The target was a phage tail assembly protein from Brevundimonas.

Target sequence: MTDAAPAPETDTAAVAQADTPSARKDRPTHDAGGRPIRWVDLDNPIVRGGKEIYEIYLRKPLGGALRGTNLNDLYKMDVNACSVVVPRISEPKIPQDEFLAMEPEDIASICGEVTGFLLTKQQKESAGLES

Starting nanobody (VHH), numbered sequentially along the chain: EVQLVESGGGLVQPGGSLRLSCAASGFTSSIFTSGWFRQAPGQEREFVALIFHVNGRTDYSDSAKGRFTISRDNAKNTVYLQMNSLKPEDTGVYFCAASGFFTGSRRREKYDYWGQGTQVTVSS

Computed backbone of the complex, before any changes:
């Protein structure tokens, strides 16, 4: 477990560098069917069957998952647009009303990942993001 | 292999302004969220501001909101913190932080890369 510490070159407990990246490196990047996934570490848990869950993932959305939204709103991290997509791609599933009730910080983290899936290589380069 | 270097700190009178810069080098295309944290003597490092690289959306701590502005220049791989209406309570070491994940979190544990810090002192 990573302790809260100054940002040393080894990054918090020791790393071997930034504790967060080190703690996350064993997680899959694709589901069993080969679809890319991205993990989200929540500040505040969701609850399933009485169990607190701090770690979810999102599957790369296919066109059907985008139905009822538009790409421009998703690129802007629009919360309403993301709320349509998130239930279709989250594991565990987060229904729209539950998503909209989450804390703003967790909503922002999830929306950012949705937006990241949709960027073209050129758009990622224009934003300075890894493709 | 991402390196962050802060600059722009200094001594300023209450009510004054400073602009901090955070120059990123290395594999900067792997940074998705950048932020600023600060640490006063004897205190825990606390969140100040963040910016999403994808679209420039920001979030601020209560103490920073309305006085500080985080911004980013993609071409220069540099993140800025414009600090206005500075108060003695803003005194501390300011650290640039970055994450290899999209994060809206204010928790330092969610940030992967850190600079060395730049001192800001606000005193009359």
């Amino acid at each position: 477990m990573t302790d809260a510490a100054p940002a040393p070159e080894t990054d918090t407990a020791a790393v071997a560098q930034a504790d967060t990246p080190s703690a996350r490196k064993d997680r899959p990047t694709h589901d069993a069917g080969g679809r890319p996934i991205r993990w989200v570490d929540l500040d505040n848990p969701i609850v399933r069957g009485g169990k607190e869950i701090y770690e979810i993932y999102l599957r790369k959305p296919l066109g059907g998952a985008l139905r009822g939204t538009n790409l421009n709103d998703l690129y802007k991290m629009d919360v309403n647009a993301c709320s349509v997509v998130v239930p279709r791609i989250s594991e565990p599933k987060i229904p729209q009303d539950e998503f909209l009730a989450m804390e703003p910080e967790d909503i922002a983290s999830i929306c950012g990942e949705v937006t990241g899936f949709l960027l073209t290589k050129q758009q990622k380069e224009s934003a300075g993001l890894e493709s | 292999e991402v390196q962050l270097v802060e600059s722009g700190g200094g001594l300023v009178q209450p009510g004054g302004s400073l602009r901090l810069s955070c120059a990123a080098s290395g594999f900067t295309s792997s940074i998705f969220t950048s932020g600023w944290f600060r640490q006063a003597p004897g205190q825990e490092r606390e969140f100040v501001a963040l910016i999403f690289h994808v679209n420039g959306r920001t979030d601020y701590s209560d103490s920073a909101k309305g006085r500080f502005t985080i911004s980013r220049d993609n071409a220069k791989n540099t993140v800025y913190l414009q600090m206005n209406s500075l108060k003695p309570e803003d005194t501390g070491v300011y650290f640039c932080a970055a994450s290899g994940f999209f994060t809206g979190s204010r928790r330092r544990e969610k940030y992967d890369y850190w600079g060395q810090g730049t001192q800001v002192t606000v005193s009359s």

All structures and outcomes here were computed, and none was measured by experiment.

The first candidate made two swaps in the binder: histidine 53 to serine in CDR2 and lysine 110 to arginine in CDR3. His53 had grazed target Ala127 and Leu129, while Lys110 had rested against target Asp41 and formed a salt bridge with Asp43. Predicted binding improved with the pair, and this became the running best. Ser53 only brushed Ala127, while Arg110 kept the lysine's contacts and added a hydrogen bond to the backbone of target Leu42. The binder shifted, and its Arg72 and Asn74 lost hydrogen bonds to the target backbone. Arginine's broad, charged tip may suit this acidic loop, but neither swap could be credited alone.

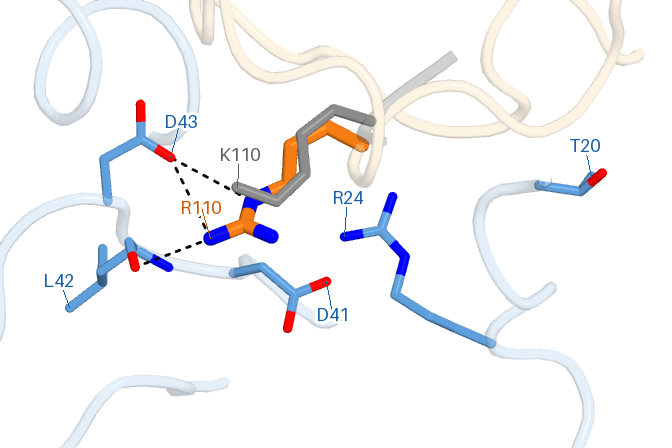
Lysine 110 to arginine, with the old side chain in gray, the new one in orange, and target residues including Asp41, Leu42 and Asp43 in blue. The close-ups each come from a single predicted structure, whose polar contacts are dashed; the text goes by what most predictions agree on, which may be fewer bonds.

The second candidate combined isoleucine 31 to threonine in CDR1 with phenylalanine 52 to leucine in CDR2. Ile31 had made no consistent contact, and Phe52 had lain against target Met77 and Ala108. The computed verdict was strongly destabilizing for binding, and both swaps were dropped. In a shifted pose, Thr31 hydrogen-bonded to the backbone of target Gly128 and binder Val54 reached Met77, while Leu52 kept Met77 but lost Ala108. Leucine may have been too small to span this hydrophobic patch, though the threonine could also have contributed.

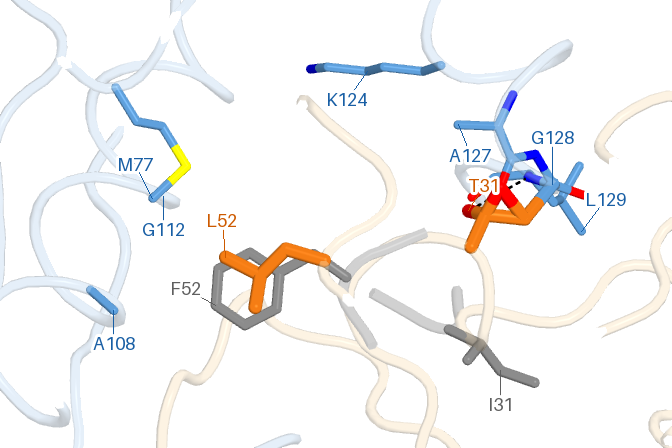
Phenylalanine 52 to leucine and isoleucine 31 to threonine, with target Met77, Ala108, Gly128 and Leu129.

The third candidate swapped phenylalanine 32 to arginine in CDR1, where the ring had made glancing contact with target Arg38. Against the running best, the predicted outcome was a large gain in binding, and the swap was carried forward. Arg32 sat close to the likewise positive Arg38, the pose moved, and binder Val54 settled against target Met77. Neighboring like charges normally repel, so the local contacts did not explain the gain. A flexible, polar side chain may have let the binder seat better as a whole.

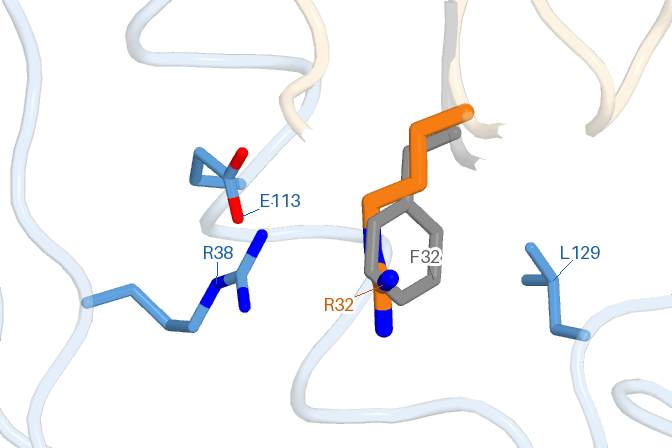
Phenylalanine 32 to arginine, with target Arg38, Glu113 and Leu129.

Next came phenylalanine 101 to tyrosine in CDR3. Phe101 had leaned on target Arg24 and Arg38. Binding with the tyrosine was predicted to improve, and it joined the running best. Tyr101 kept both contacts, reached target Trp39 and hydrogen-bonded to target Arg27, while binder Val54 lost its contact with target Met77. A side chain with a polar tip probably suited this arginine-rich surface better than a bare ring.

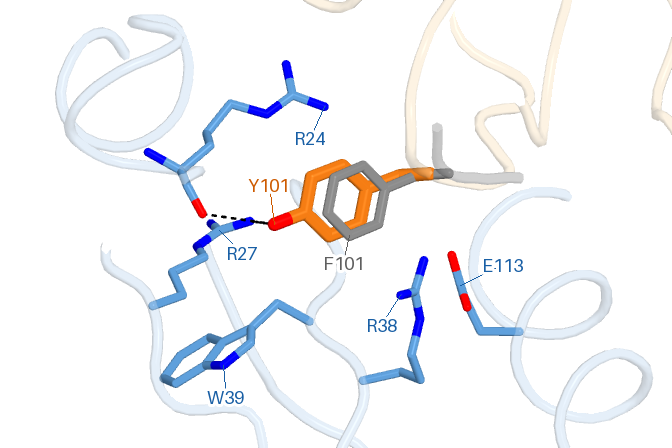
Phenylalanine 101 to tyrosine, with target Arg24, Arg27, Arg38 and Trp39.

The fifth candidate paired arginine 32 to lysine with aspartate 112 to serine in CDR3. Arg32 had been near target Arg38 and against Leu129, and Asp112 had formed a salt bridge with target Arg24. The change was modelled as destabilizing for binding and was not kept. Lys32 only skimmed Arg38, and Ser112 found no lasting partner. As the pose shifted, binder Ser29 left Leu129, and binder Arg110 lost a backbone hydrogen bond to Arg24. A looser hold on Arg24 was a plausible cause, although this candidate could not separate the swaps.

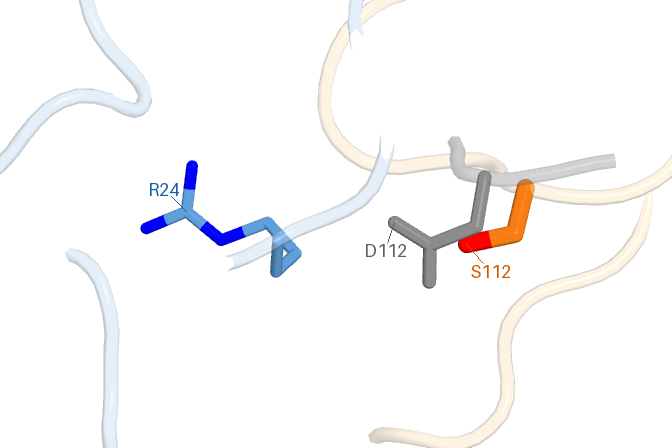
Aspartate 112 to serine, with target Arg24.

The sixth candidate swapped glutamate 109 to phenylalanine in CDR3. Glu109 had lightly touched target Asp19 and Arg24. The expected outcome, compared with the running best, was a large loss of binding, so the glutamate stayed. The binder could not be placed reliably on the target, leaving no new contacts to interpret. A hydrophobic group at this position may have disturbed the way CDR3 presented its other residues.

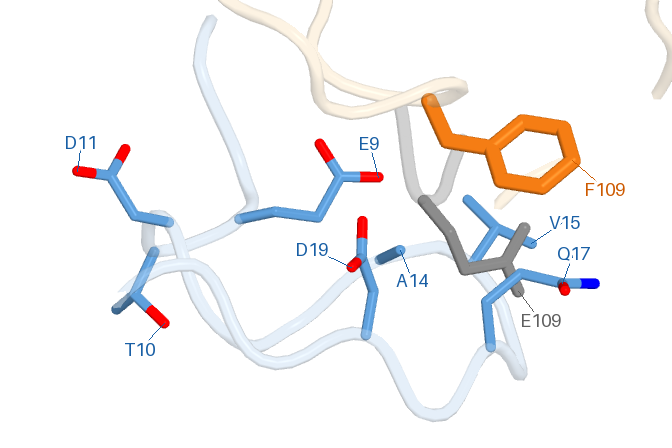
Glutamate 109 to phenylalanine, with target residues including Ala14, Val15, Gln17 and Asp19.

The seventh candidate swapped tyrosine 101 to serine. Tyr101 had contacted target Arg24, Arg38 and Trp39 and hydrogen-bonded to Arg27. Predicted binding held about level, and the running best kept its tyrosine. Ser101 made only faint contact with target Arg38, Trp39 and Glu113, so neither the ring nor the bond to Arg27 appeared essential. The contacts did not account for this tolerance, though serine and tyrosine share a hydroxyl that phenylalanine lacks.

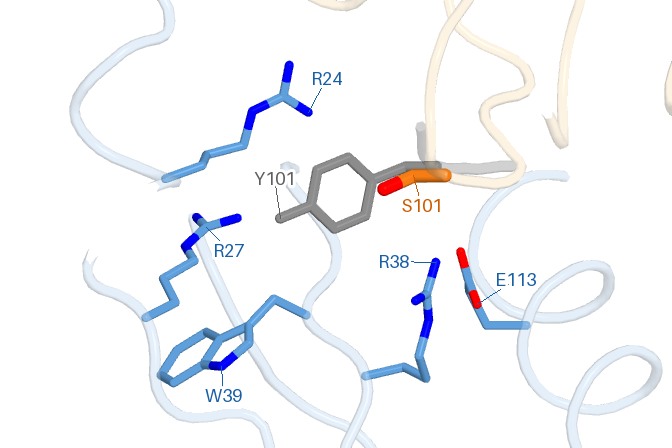
Tyrosine 101 to serine, with target Arg24, Arg27, Arg38, Trp39 and Glu113.

Another CDR3 candidate swapped serine 99 to glutamate. Ser99 had just grazed target Arg24. The prediction classed this swap as strongly destabilizing for binding, and it was set aside. No trustworthy pose emerged, so the cause remained uncertain. Although an acid might have paired with Arg24, a longer, charged side chain may not have fitted at the base of the loop.

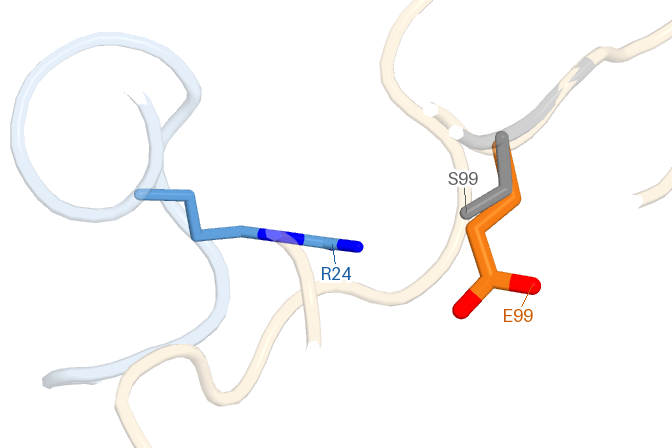
Serine 99 to glutamate, laid onto the earlier design's pose, with target Arg24.

The ninth candidate made the arginine 32 to lysine swap alone. Arg32 had lain against target Leu129 and close to Arg38. Relative to the running best, the computed binding outcome was a wash, and arginine remained. Lys32 stayed near Arg38 without reaching Leu129, and backbone hydrogen bonds from binder Gly100 to target Arg38 and from binder Arg110 to target Arg24 disappeared. Either long, basic residue seemed acceptable here. The fifth candidate's loss therefore pointed to Ser112, alone or in combination with the lysine.

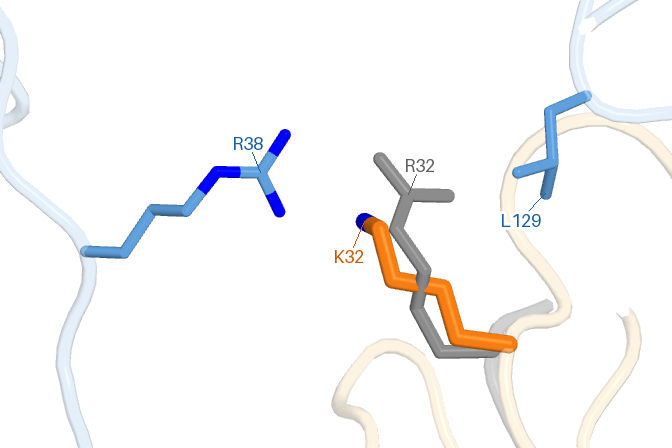
Arginine 32 to lysine, with target Arg38 and Leu129.

The tenth candidate returned arginine 110 to lysine. Arg110 had touched target Asp41, formed a salt bridge with Asp43, and made hydrogen bonds with Arg24 and the Leu42 backbone. Binding with lysine was predicted to hold, and the running best was unchanged. Lys110 lost both hydrogen bonds but kept Asp41 and the salt bridge, suggesting that a positive charge was enough. This hinted that Ser53 had mattered in the first candidate, but that swap was never tested alone and the background had since changed.

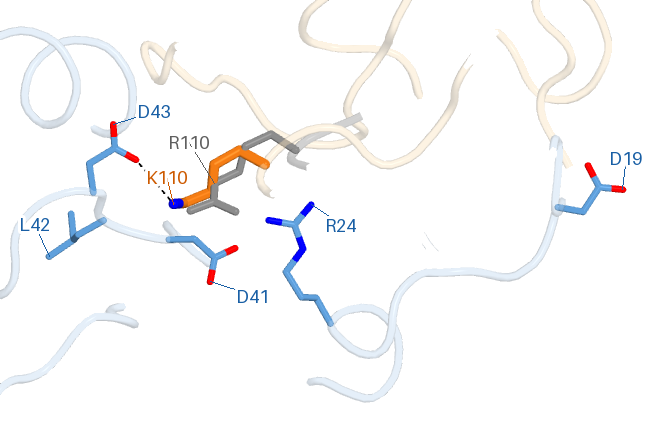
Arginine 110 to lysine, with target Arg24, Asp41, Leu42 and Asp43.

The eleventh candidate swapped aspartate 112 to tyrosine, replacing a salt-bridge partner of target Arg24. The modelled verdict was neutral for binding, and the swap was not adopted. Tyr112 lay against target Ala23 and Arg24 in a shifted pose. Binder Ser29 gained a backbone hydrogen bond with target Glu130, while binder Arg110 lost its own to Arg24. Packing by the ring apparently stood in for the salt bridge, which the small serine could not do.

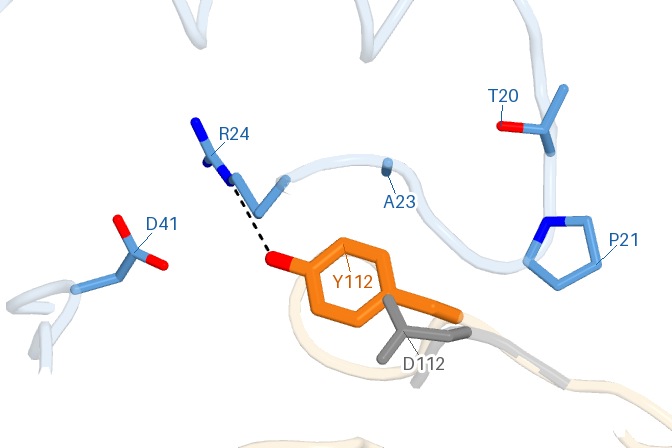
Aspartate 112 to tyrosine, with target residues including Ala23 and Arg24.

The twelfth candidate swapped isoleucine 31 to valine in CDR1. In the running best, Ile31 had brushed target Leu129. The predicted binding outcome was about even, and isoleucine was retained. Val31 touched Leu129 just as lightly, and binder Arg110 lost its backbone hydrogen bond to target Arg24. Removing one carbon probably mattered little at the edge of the interface.

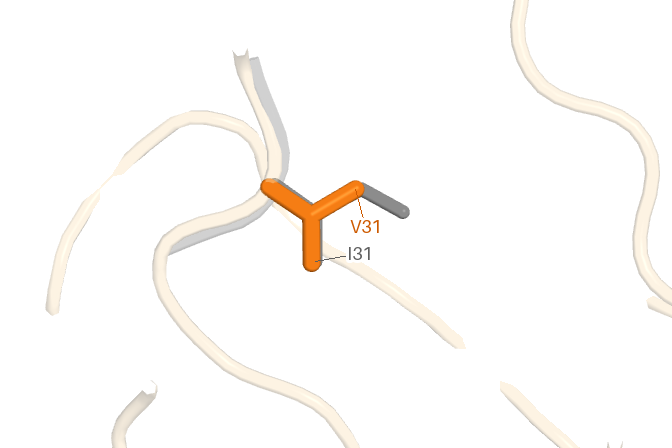
Isoleucine 31 to valine, with no target residue close enough to be drawn.

The thirteenth candidate combined asparagine 55 to phenylalanine in CDR2 with glutamate 109 to asparagine. Asn55 had hydrogen-bonded to the backbone of target Tyr75, and Glu109 had skimmed target Asp19 and Arg24. Computed binding held with the pair, and neither was carried forward. Phe55 nestled against target Met77, Thr115 and Leu119, while Asn109 touched target Ala18 and made a backbone hydrogen bond to Arg24. Binder Arg72 lost its bond to the backbone of target Ala127. New packing may have offset the lost bonds, and position 109 did not seem to need a charge, at least alongside Phe55.

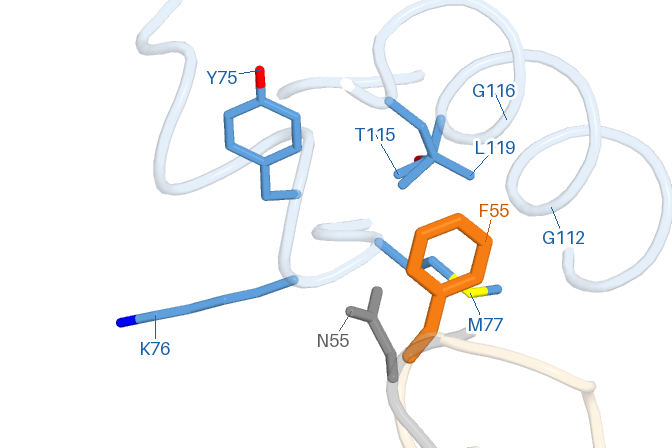
Asparagine 55 to phenylalanine, with target Tyr75, Met77, Thr115 and Leu119.

The fourteenth candidate swapped asparagine 55 to tyrosine, again replacing the residue bonded to the backbone of target Tyr75. The change was predicted to be neutral for binding, so asparagine stayed. Tyr55 rested on target Lys76, and binder Ser29 gained a backbone hydrogen bond with target Glu130. Trading a hydrogen bond for aromatic packing appeared to be a roughly even exchange here.

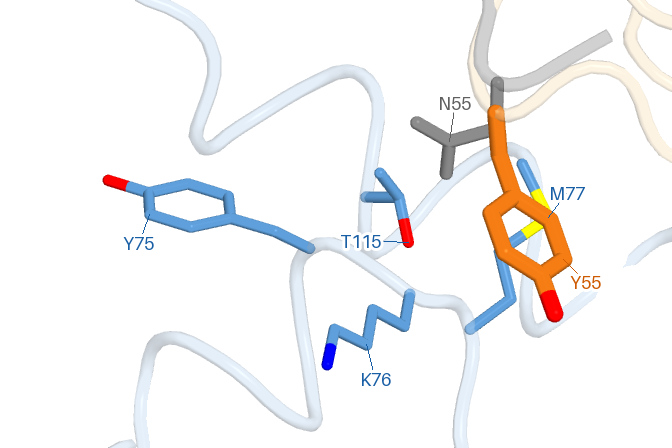
Asparagine 55 to tyrosine, with target Tyr75, Lys76, Met77 and Thr115.

The fifteenth candidate swapped glutamate 109 to isoleucine. Glu109 had made only marginal contact with target Asp19 and Arg24. Set against the running best, the expected outcome was a large loss of binding, and the swap was rejected. The prediction gave no dependable pose whose contacts could explain why. Since isoleucine and phenylalanine both fared badly while asparagine was tolerated in a pair, the loop probably needed a polar residue here.

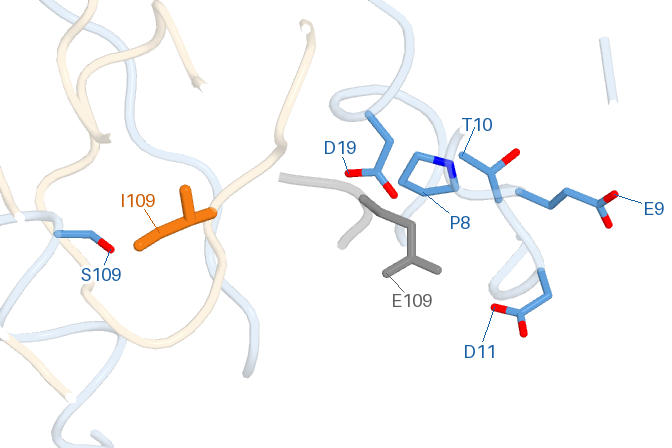
Glutamate 109 to isoleucine, laid onto the earlier design's pose, with target residues including Asp11, Asp19 and Ser109.

The best design overall was the fourth candidate, carrying histidine 53 to serine, lysine 110 to arginine, phenylalanine 32 to arginine and phenylalanine 101 to tyrosine. Its predicted binding was far better than that of the start, and its interface was modelled with confidence.

Final sequence: EVQLVESGGGLVQPGGSLRLSCAASGFTSSIRTSGWFRQAPGQEREFVALIFSVNGRTDYSDSAKGRFTISRDNAKNTVYLQMNSLKPEDTGVYFCAASGYFTGSRRRERYDYWGQGTQVTVSS

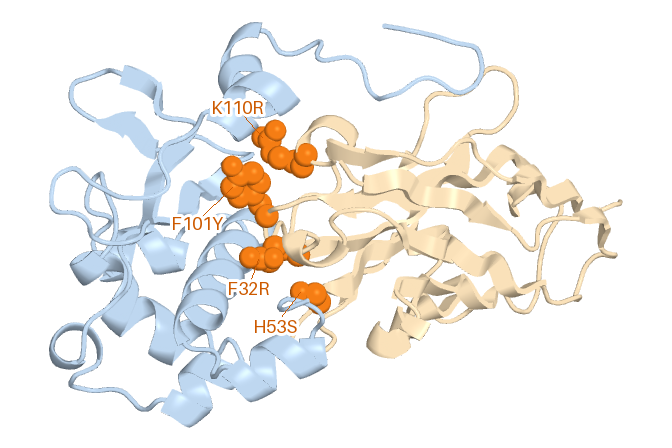
The whole final complex, with the target in pale blue, the binder in pale orange, and the side chains that differ from the start as orange spheres.

Taken together, the predictions favored a binder whose CDR3 matched the target's charged patches. Binder Ser105, Arg107 and either arginine or lysine at 110 met target Asp43. Position 112 did best with a residue that engaged target Arg24, whether aspartate or tyrosine, and 101 with a hydroxyl-bearing tyrosine or serine. On the hydrophobic side, binder Phe52 covered target Met77 and Ala108, and binder Val54 met target Leu119. Binder Phe102 and Gly104 lay along the target helix from Ser109 to Glu113, while binder Ser29, Arg72 and Asn74 held the target's C-terminal stretch, though these five were never varied. In CDR1, the predictions preferred arginine or lysine to phenylalanine at 32, despite the nearby target Arg38.

The binder had room for valine at 31 and an aromatic ring at 55. The predictions most clearly disfavored hydrophobic residues at 109 and glutamate at 99, even though both positions hardly touched the target. On the less certain evidence of paired swaps, they also disfavored serine at 112, and leucine at 52 together with threonine at 31.